# Fitting a nanobody to an antibiotic biosynthesis monooxygenase

A valine, greasy and branched, sits between a glutamate and a glycine in a loop of the target, an antibiotic biosynthesis monooxygenase from an Actinomycetota bacterium. The site includes this loop and parts of a nearby strand and helices.

Target sequence: MAYFVFVRFKVRPGTINSFLPELEKAAKSTRTEVGCLQYEYAIDAADENAVILFEKYVDLAAFEVHRSMDYLKSFRSAVSELFDGEPLIIRGAQ

Starting nanobody: QVQLQESGGGLVQAGESLRLSCAASGGTSSILAMGWFRQAPGKEREFVASIAWESDTTYAMDFVKGRFTISRDNSKNTLYLQMNSLKPEDTAVYYCAANVPLPGSGLPVNNLYWGQGTQVTVSS

Structure prediction before any mutation:
Amino acid sequence: MAYFVFVRFKVRPGTINSFLPELEKAAKSTRTEVGCLQYEYAIDAADENAVILFEKYVDLAAFEVHRSMDYLKSFRSAVSELFDGEPLIIRGAQ
Amino acid sequence: QVQLQESGGGLVQAGESLRLSCAASGGTSSILAMGWFRQAPGKEREFVASIAWESDTTYAMDFVKGRFTISRDNSKNTLYLQMNSLKPEDTAVYYCAANVPLPGSGLPVNNLYWGQGTQVTVSS
């Protein structure tokens, strides 16, 4: 049963160009996971300091593997000071 | 389309070893990653180990770490799972899987191809 994740990051004004390269680095690594079926992001059309991310995994176990990856820890470490509030995270199974 | 065929399963005693193989054919040049999953009777399928195709980076779940080793041959046509120090709780059908970009979409969307599975039974 596929597992879906939506994330909305909000970053401090003036930091988007520091955030996006780190997200792309994490995205490239994530797309090579055997259980990752989709990983796409874009800047929110209504807010230049927000980034929306859609993730799809073959199942919940594949998402848990993704959460355990060292490059995800590296991503969080690299961008944590750039956040303007906690990211919105929504998850669902189909 | 990628096609996968597992082999190497069987019945073994606890503490023994098995090596599983997965032969990949058809469209293999676009594979992003391959891995092994397993499913015991009455249980959900669970991830075991994977290898990223571009980097050869491997990952294995903690419950098999140090006992199972994932690898592939240099031709990139065969995936292996070396299973050492087998335990009765490793008894399951083992599935090979390949993650491949969905053709013609223009979007970063992938599809997962599965083999038919090979039975591993570990008796005490």
């Amino acid at each position: 049963m596929a597992y879906f994740v939506f994330v909305r990051f909000k970053v401090r004004p003036g930091t988007i160009n520091s955030f996006l390269p780190e997200l792309e680095k994490a995205a490239k690594s994530t797309r090579t996971e055997v259980g990752c079926l989709q990983y796409e992001y874009a800047i929110d059309a209504a807010d230049e300091n927000a980034v929306i991310l859609f993730e799809k995994y073959v199942d919940l176990a594949a998402f848990e593997v993704h959460r355990s990856m060292d490059y995800l820890k590296s991503f969080r470490s690299a961008v944590s000071e750039l956040f303007d509030g906690e990211p919105l995270i929504i998850r669902g199974a189909q | 389309q990628v096609q996968l065929q597992e082999s190497g399963g069987g019945l073994v005693q606890a503490g023994e070893s098995l090596r599983l193989s997965c032969a990949a054919s058809g469209g293999t040049s676009s594979i992003l990653a391959m891995g092994w999953f397993r499913q015991a009777p009455g249980k959900e399928r669970e991830f075991v180990a994977s290898i990223a195709w571009e980097s050869d980076t491997t990952y294995a779940m903690d419950f098999v770490k140090g006992r199972f080793t994932i690898s592939r041959d240099n031709s990139k046509n065969t995936l292996y799972l070396q299973m050492n120090s087998l335990k009765p709780e490793d008894t399951a059908v083992y599935y090979c899987a390949a993650n491949v970009p969905l053709p013609g979409s223009g979007l970063p969307v992938n599809n997962l191809y599965w083999g038919q599975g090979t039975q591993v039974t570990v008796s005490s």

Numbering runs sequentially along each chain, with no antibody scheme. Every structure and outcome here is computed, and none has been checked by experiment.

## P108H and N110H

What do two histidines in CDR3 do for the starting design? They bring a large predicted gain and form the new running best. The start has no reliable placement, but now H108 lies against the target's R31 and E40 and hydrogen-bonds to both, also reaching E40 through its backbone. H110 rests on target R31 and L37, pairing backbone to backbone with L37. Flat, polar rings plausibly suit this charged patch, though neither can be credited alone.

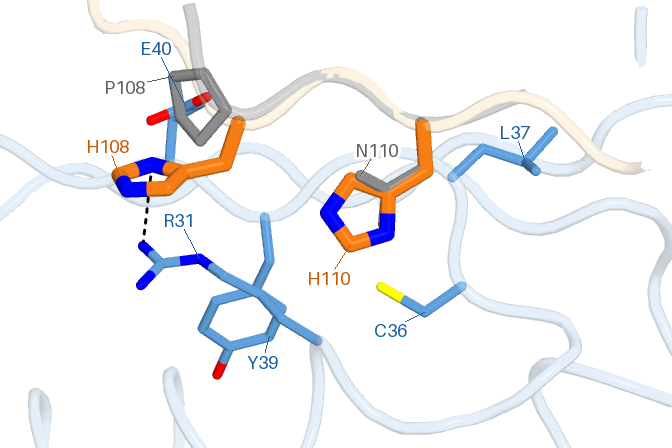
P108H and N110H beside target R31, L37 and E40, with old side chains gray, new ones orange and target residues blue. Throughout, dashed lines are the polar contacts of just the one model drawn; a bond that most other predictions lack is treated as absent in the text.

## A97Y, N99L and L112Y

How do two tyrosines and a leucine fare in CDR3? The predicted effect is strongly negative, and no dependable pose remains. N99 had hydrogen-bonded to the target backbone at E33, V34 and C36, which a leucine side chain cannot do. The tyrosines may also crowd target V34.

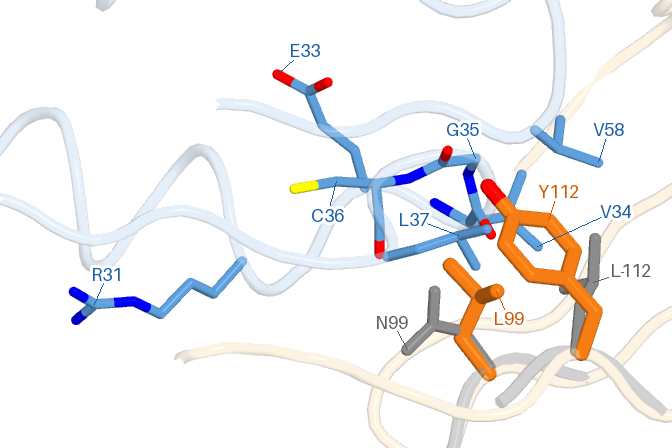
L112Y and N99L laid onto the earlier pose, near target E33, V34, C36 and V58.

## G35S, Y59N and L107R

What follows from one substitution in each CDR? A large predicted loss follows, leaving the placement uncertain. In the running best, Y59 of CDR2 covers the target's V65 and M69 and hydrogen-bonds to its S68, while L107 leans on target E40. Asparagine may be too short to replace the ring, but its effect is not isolated.

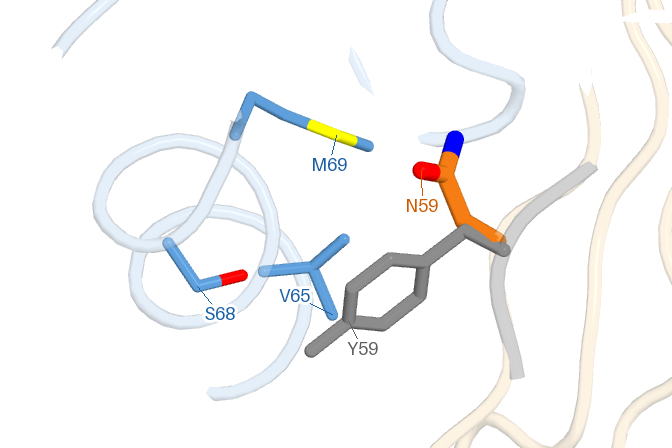
Y59N overlaid on the earlier pose, with target V65, S68 and M69.

## H108P, H110N and N111E

What if both histidines revert and a glutamate is added beside them? The predicted loss is large, with no settled pose. N111 had no consistent target contact, so removing the histidines from target R31, L37 and E40 is the simplest explanation, although the new charge may contribute.

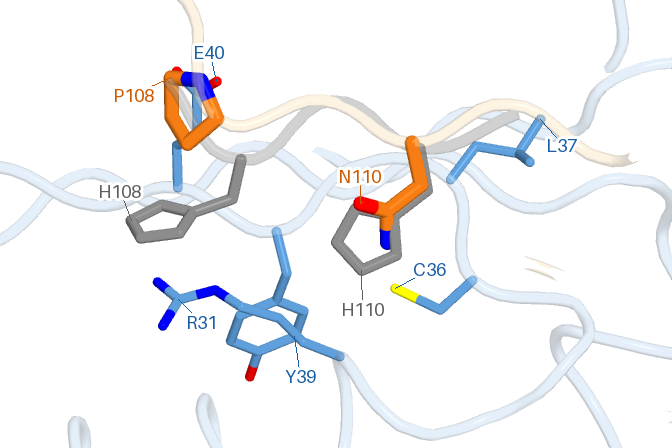
H108P and H110N with target R31, L37 and E40.

## G35W and Y59N

How does adding a ring in CDR1 while removing one in CDR2 turn out? Its predicted effect is sharply negative, and the binder cannot be placed reliably. The binder's G35 only grazed target V34 and may leave no room for tryptophan. As in round 3, the tyrosine facing target V65, S68 and M69 is also gone.

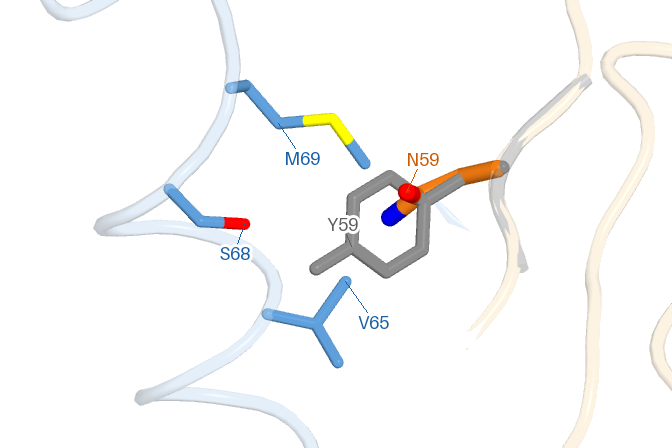
Y59N set on the earlier pose beside target V65, S68 and M69.

## G35Y, Y59H and N99D

What comes of tyrosine, histidine and aspartate at these positions? They give a large predicted loss and no convincing pose. Aspartate matches N99 in shape but lacks its amide donor, a likely handicap against the target loop's backbone. The other substitutions add bulk near target V34 and shorten the ring that reached S68.

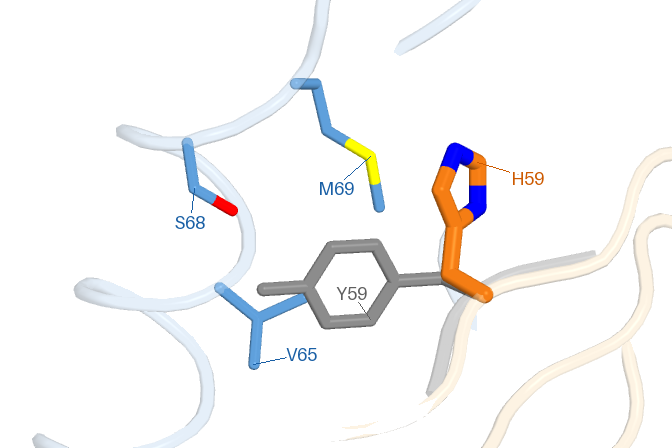
Y59H superimposed on the earlier pose, near target V65, S68 and M69.

## S50D, N99Y and H110N

Where does an acid in CDR2, with two CDR3 substitutions, lead? It leads to a heavy predicted loss, and the pose becomes indefinite. S50 and N99 both touched target V34, whose nonpolar side chain is probably a poor neighbour for aspartate. The H110 ring that lay on target R31 and L37 disappears too.

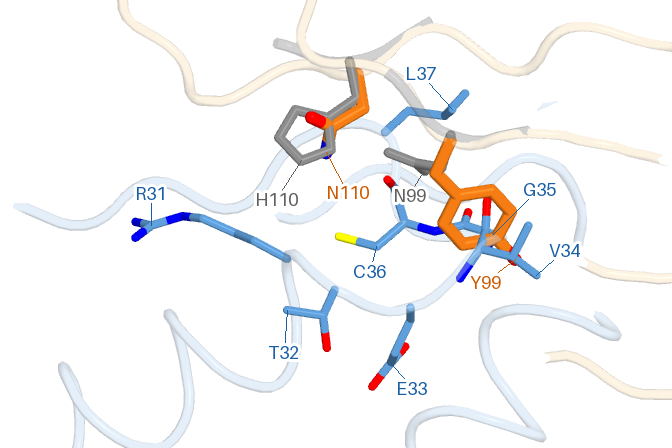
H110N and N99Y laid onto the earlier pose, with target R31, V34, C36 and L37.

## H108P, H110N and L112I

What happens when isoleucine at 112 accompanies the histidine reversions? The predicted effect is negative, though a pose survives. P108 still touches target R31 and E40 but forms no hydrogen bonds to them, a plausible cause. N110 keeps the backbone pairing with target L37 and bonds to the C36 backbone, but leaves R31. I112 trades target V34 for L37 while keeping V58.

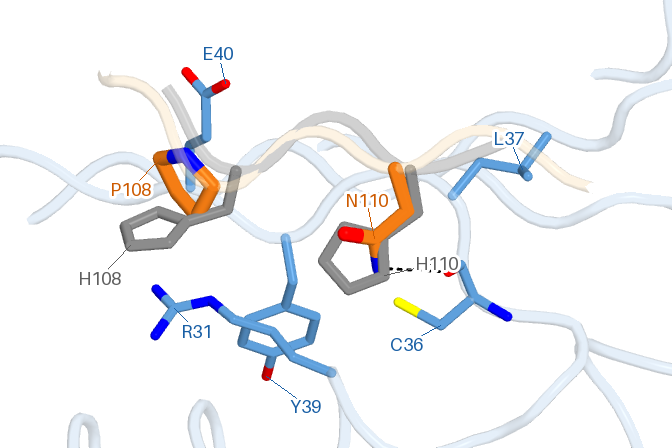
H108P and H110N near target R31, C36, L37 and E40.

## Y59A and V109W

How does the design respond when one side chain shrinks and another grows? It suffers a large predicted loss and has no trustworthy placement. Alanine cannot span target V65, S68 and M69 as tyrosine did, and tryptophan may be too big where V109 met target Q38.

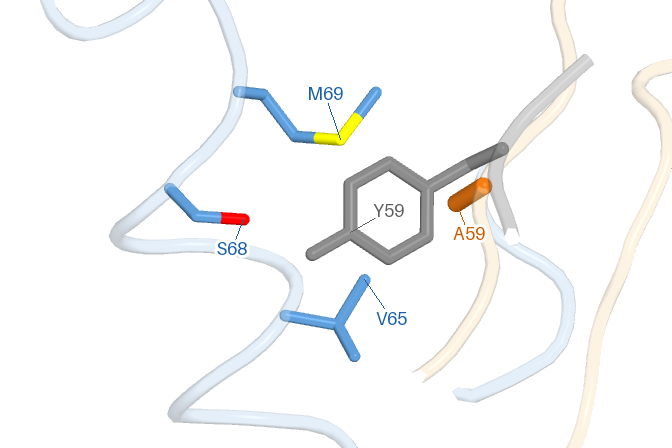
Y59A with target V65, S68 and M69.

## L32I and A52V

What do these branched side chains in CDR1 and CDR2 change? The predicted effect is positive, and both join the histidines in the running best. L32 only brushed target R31 and T32, and A52 scarcely reached T32. Now I32 and V52 both sit against that threonine, suggesting a snugger fit at the end of the helix.

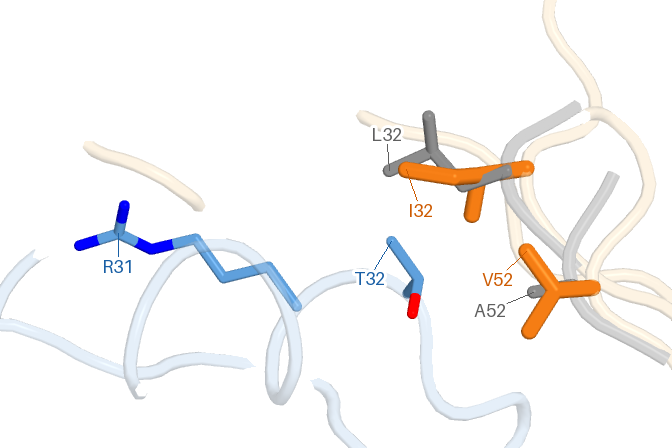
L32I and A52V beside target R31 and T32.

## A33S, S105T and N111Q

What results from three modest enlargements? A predicted gain results, and all three are carried forward. S33 in CDR1 keeps alanine's contact with target V34 and adds hydrogen bonds to the backbone of T32 and V34. Binder positions 105 and 111 make no lasting target contact before or after, so the serine hydroxyl is the likeliest contributor, though it is not tested alone.

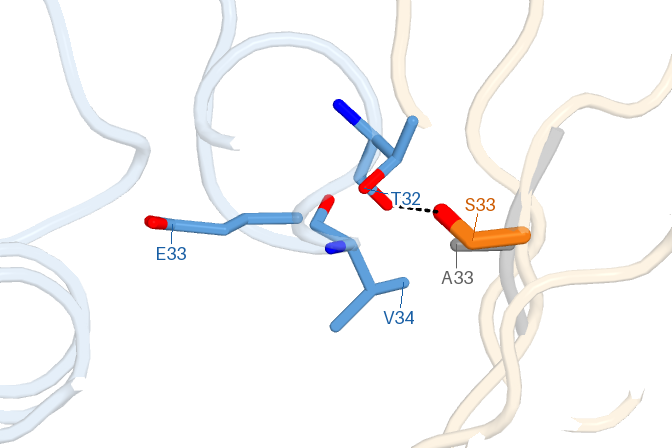
A33S with target T32, E33 and V34.

## I32K, S33A and H108Y

How do lysine, alanine and tyrosine compare with the running best? They produce a large predicted loss. K32 hardly reaches target T32, and A33 gives up the hydrogen bonds to the target backbone. Y108 keeps the packing on target R31 and E40 and the backbone bond to E40, but loses histidine's side-chain hydrogen bonds, hinting that a ring alone is not enough.

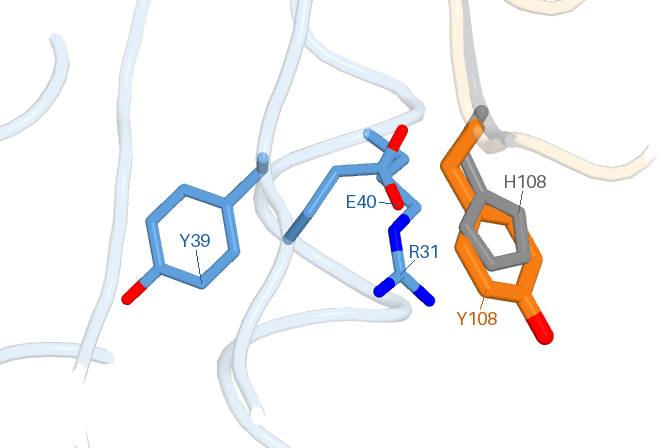
H108Y beside target R31, Y39 and E40.

## S33G and Y59L

What if two hydroxyl-bearing side chains are replaced? The predicted effect is strongly negative. G33 loses its hold on the target backbone, and L59 still covers target V65 and M69 but cannot bond to S68. Elsewhere, binder F47 leaves target V34, H110 loses a hydrogen bond to the target's R31 backbone, and W114 meets target V58, suggesting that the binder shifts.

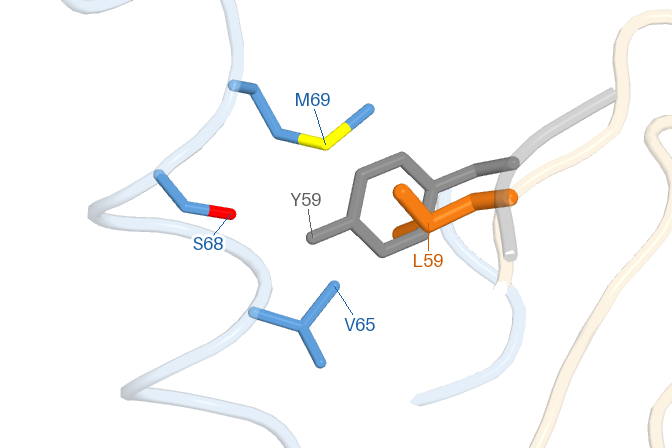
Y59L with target V65, S68 and M69.

## L107I and L112F

What does exchanging two CDR3 leucines for other nonpolar residues do? It causes a large predicted loss. I107 no longer rests on target E40, and H108 loses its hydrogen bonds to that glutamate. F112 adds contact with target L37, while H110 switches a hydrogen bond from the target's R31 backbone to that of C36. The new contacts apparently do not repay the disturbance around E40.

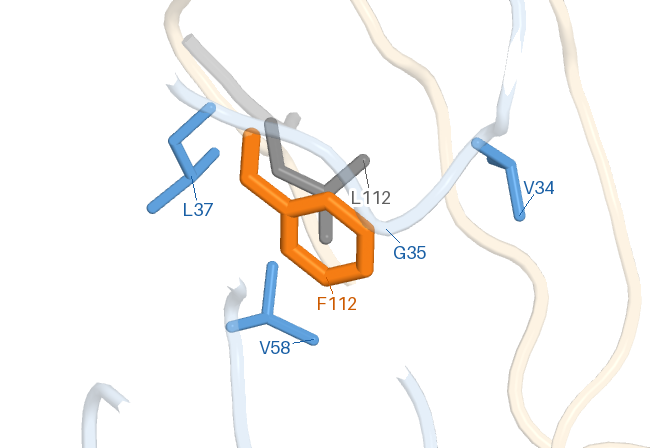
L112F among target V34, L37 and V58.

## M34T, G35R and V109T

How do two threonines and an arginine perform? The predicted effect is steeply negative, with no clear pose. Binder M34 and G35 only skimmed target V34, where a long, charged arginine may be hard to house. T109 also makes the side chain facing target Q38 more polar. The contacts do not single out a cause.

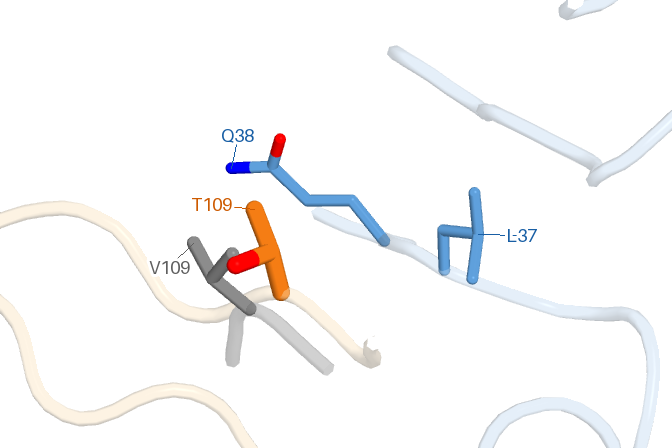
V109T overlaid on the earlier pose, near target L37 and Q38.

## I32P, S33D and L107E

What is the effect of a proline and two acids? A large predicted loss leaves the binder without a reliable position. E107 would put negative charge beside target E40, and D33 cannot donate hydrogen bonds as the serine hydroxyl can. Proline may also distort CDR1 where I32 met target T32.

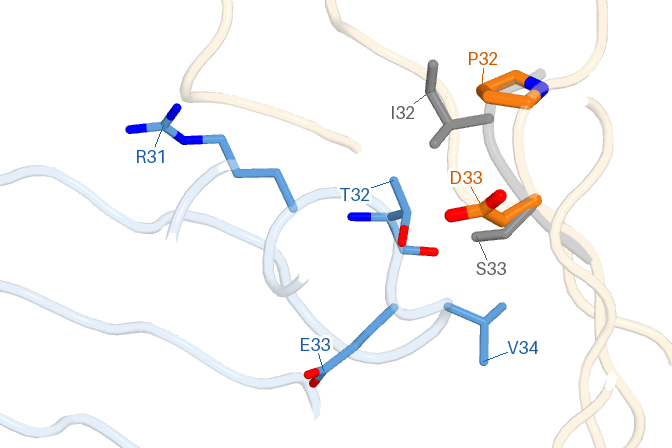
S33D and I32P laid onto the earlier pose, with target T32, E33 and V34.

## L107M and L112W

What about methionine and tryptophan in place of these leucines? The predicted loss is large, and the pose is unresolved. Tryptophan may overfill the space by target V34 and V58, while methionine may not reproduce leucine's fit on E40. As in round 14, both leucines change together, so their roles cannot be separated.

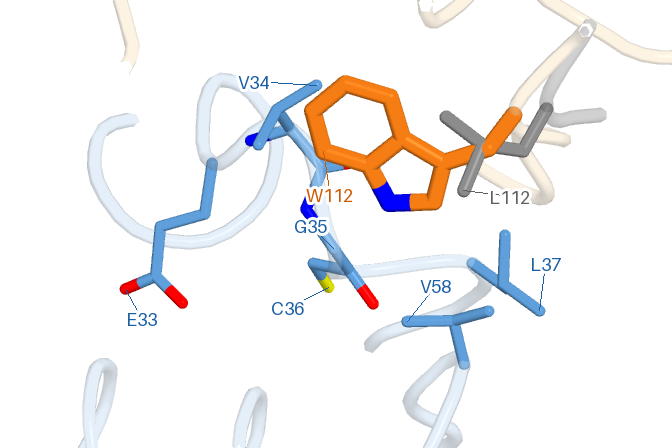
L112W set on the earlier pose, near target V34, L37 and V58.

## Y59T, H108R and H110Y

How do threonine, arginine and tyrosine serve here? Their predicted effect is strongly negative. R108 brings positive charge close to the target's R31 and loses histidine's hydrogen bonds, while L107 slips off target E40. T59 retains only target M69. Y110 preserves the packing and the backbone pairing with target L37, but not the bond to the R31 backbone.

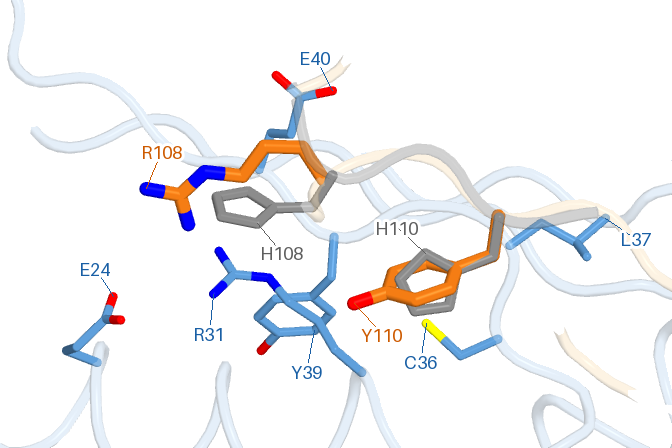
H108R and H110Y beside target R31, L37 and E40.

## What this target wants from a binder

The best design overall comes from round 11. It carries L32I, A33S, A52V, S105T, P108H, N110H and N111Q, with a large predicted gain over the start and a confidently modelled interface.

Final sequence: QVQLQESGGGLVQAGESLRLSCAASGGTSSIISMGWFRQAPGKEREFVASIVWESDTTYAMDFVKGRFTISRDNSKNTLYLQMNSLKPEDTAVYYCAANVPLPGTGLHVHQLYWGQGTQVTVSS

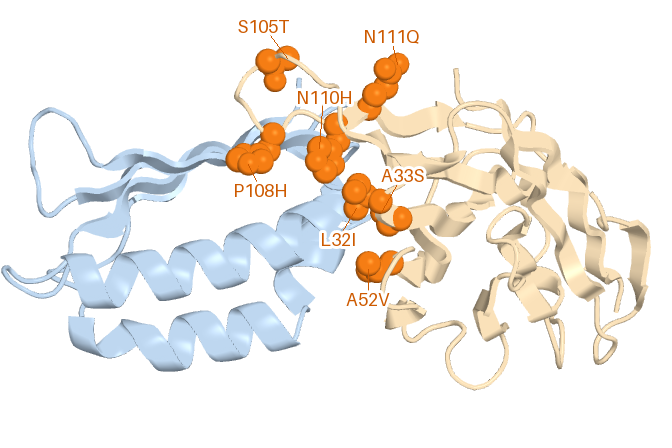
The whole final complex, with the target pale blue, the binder pale orange and side chains that differ from the start as orange spheres.

The predictions favor a close enclosure of target V34, built from binder S33, S50, N99 and L112 and the framework's F37 and F47. Small hydrogen-bond donors at 33 and 99 engage the surrounding target backbone, while branched, nonpolar I32 and V52 cover target T32.

Along target R31, L37, Q38 and E40, they favor histidines at binder positions 108 and 110, which both pack and hydrogen-bond, supported by L107 and V109. At binder position 59 they favor tyrosine, with a ring for target V65 and M69 and a hydroxyl for S68.

They disfavor designs that strip these hydrogen bonds, enlarge binder G35, put an aromatic residue at 112, or place like charges beside target R31 or E40. Because every round combines substitutions, these preferences for individual positions remain inferences.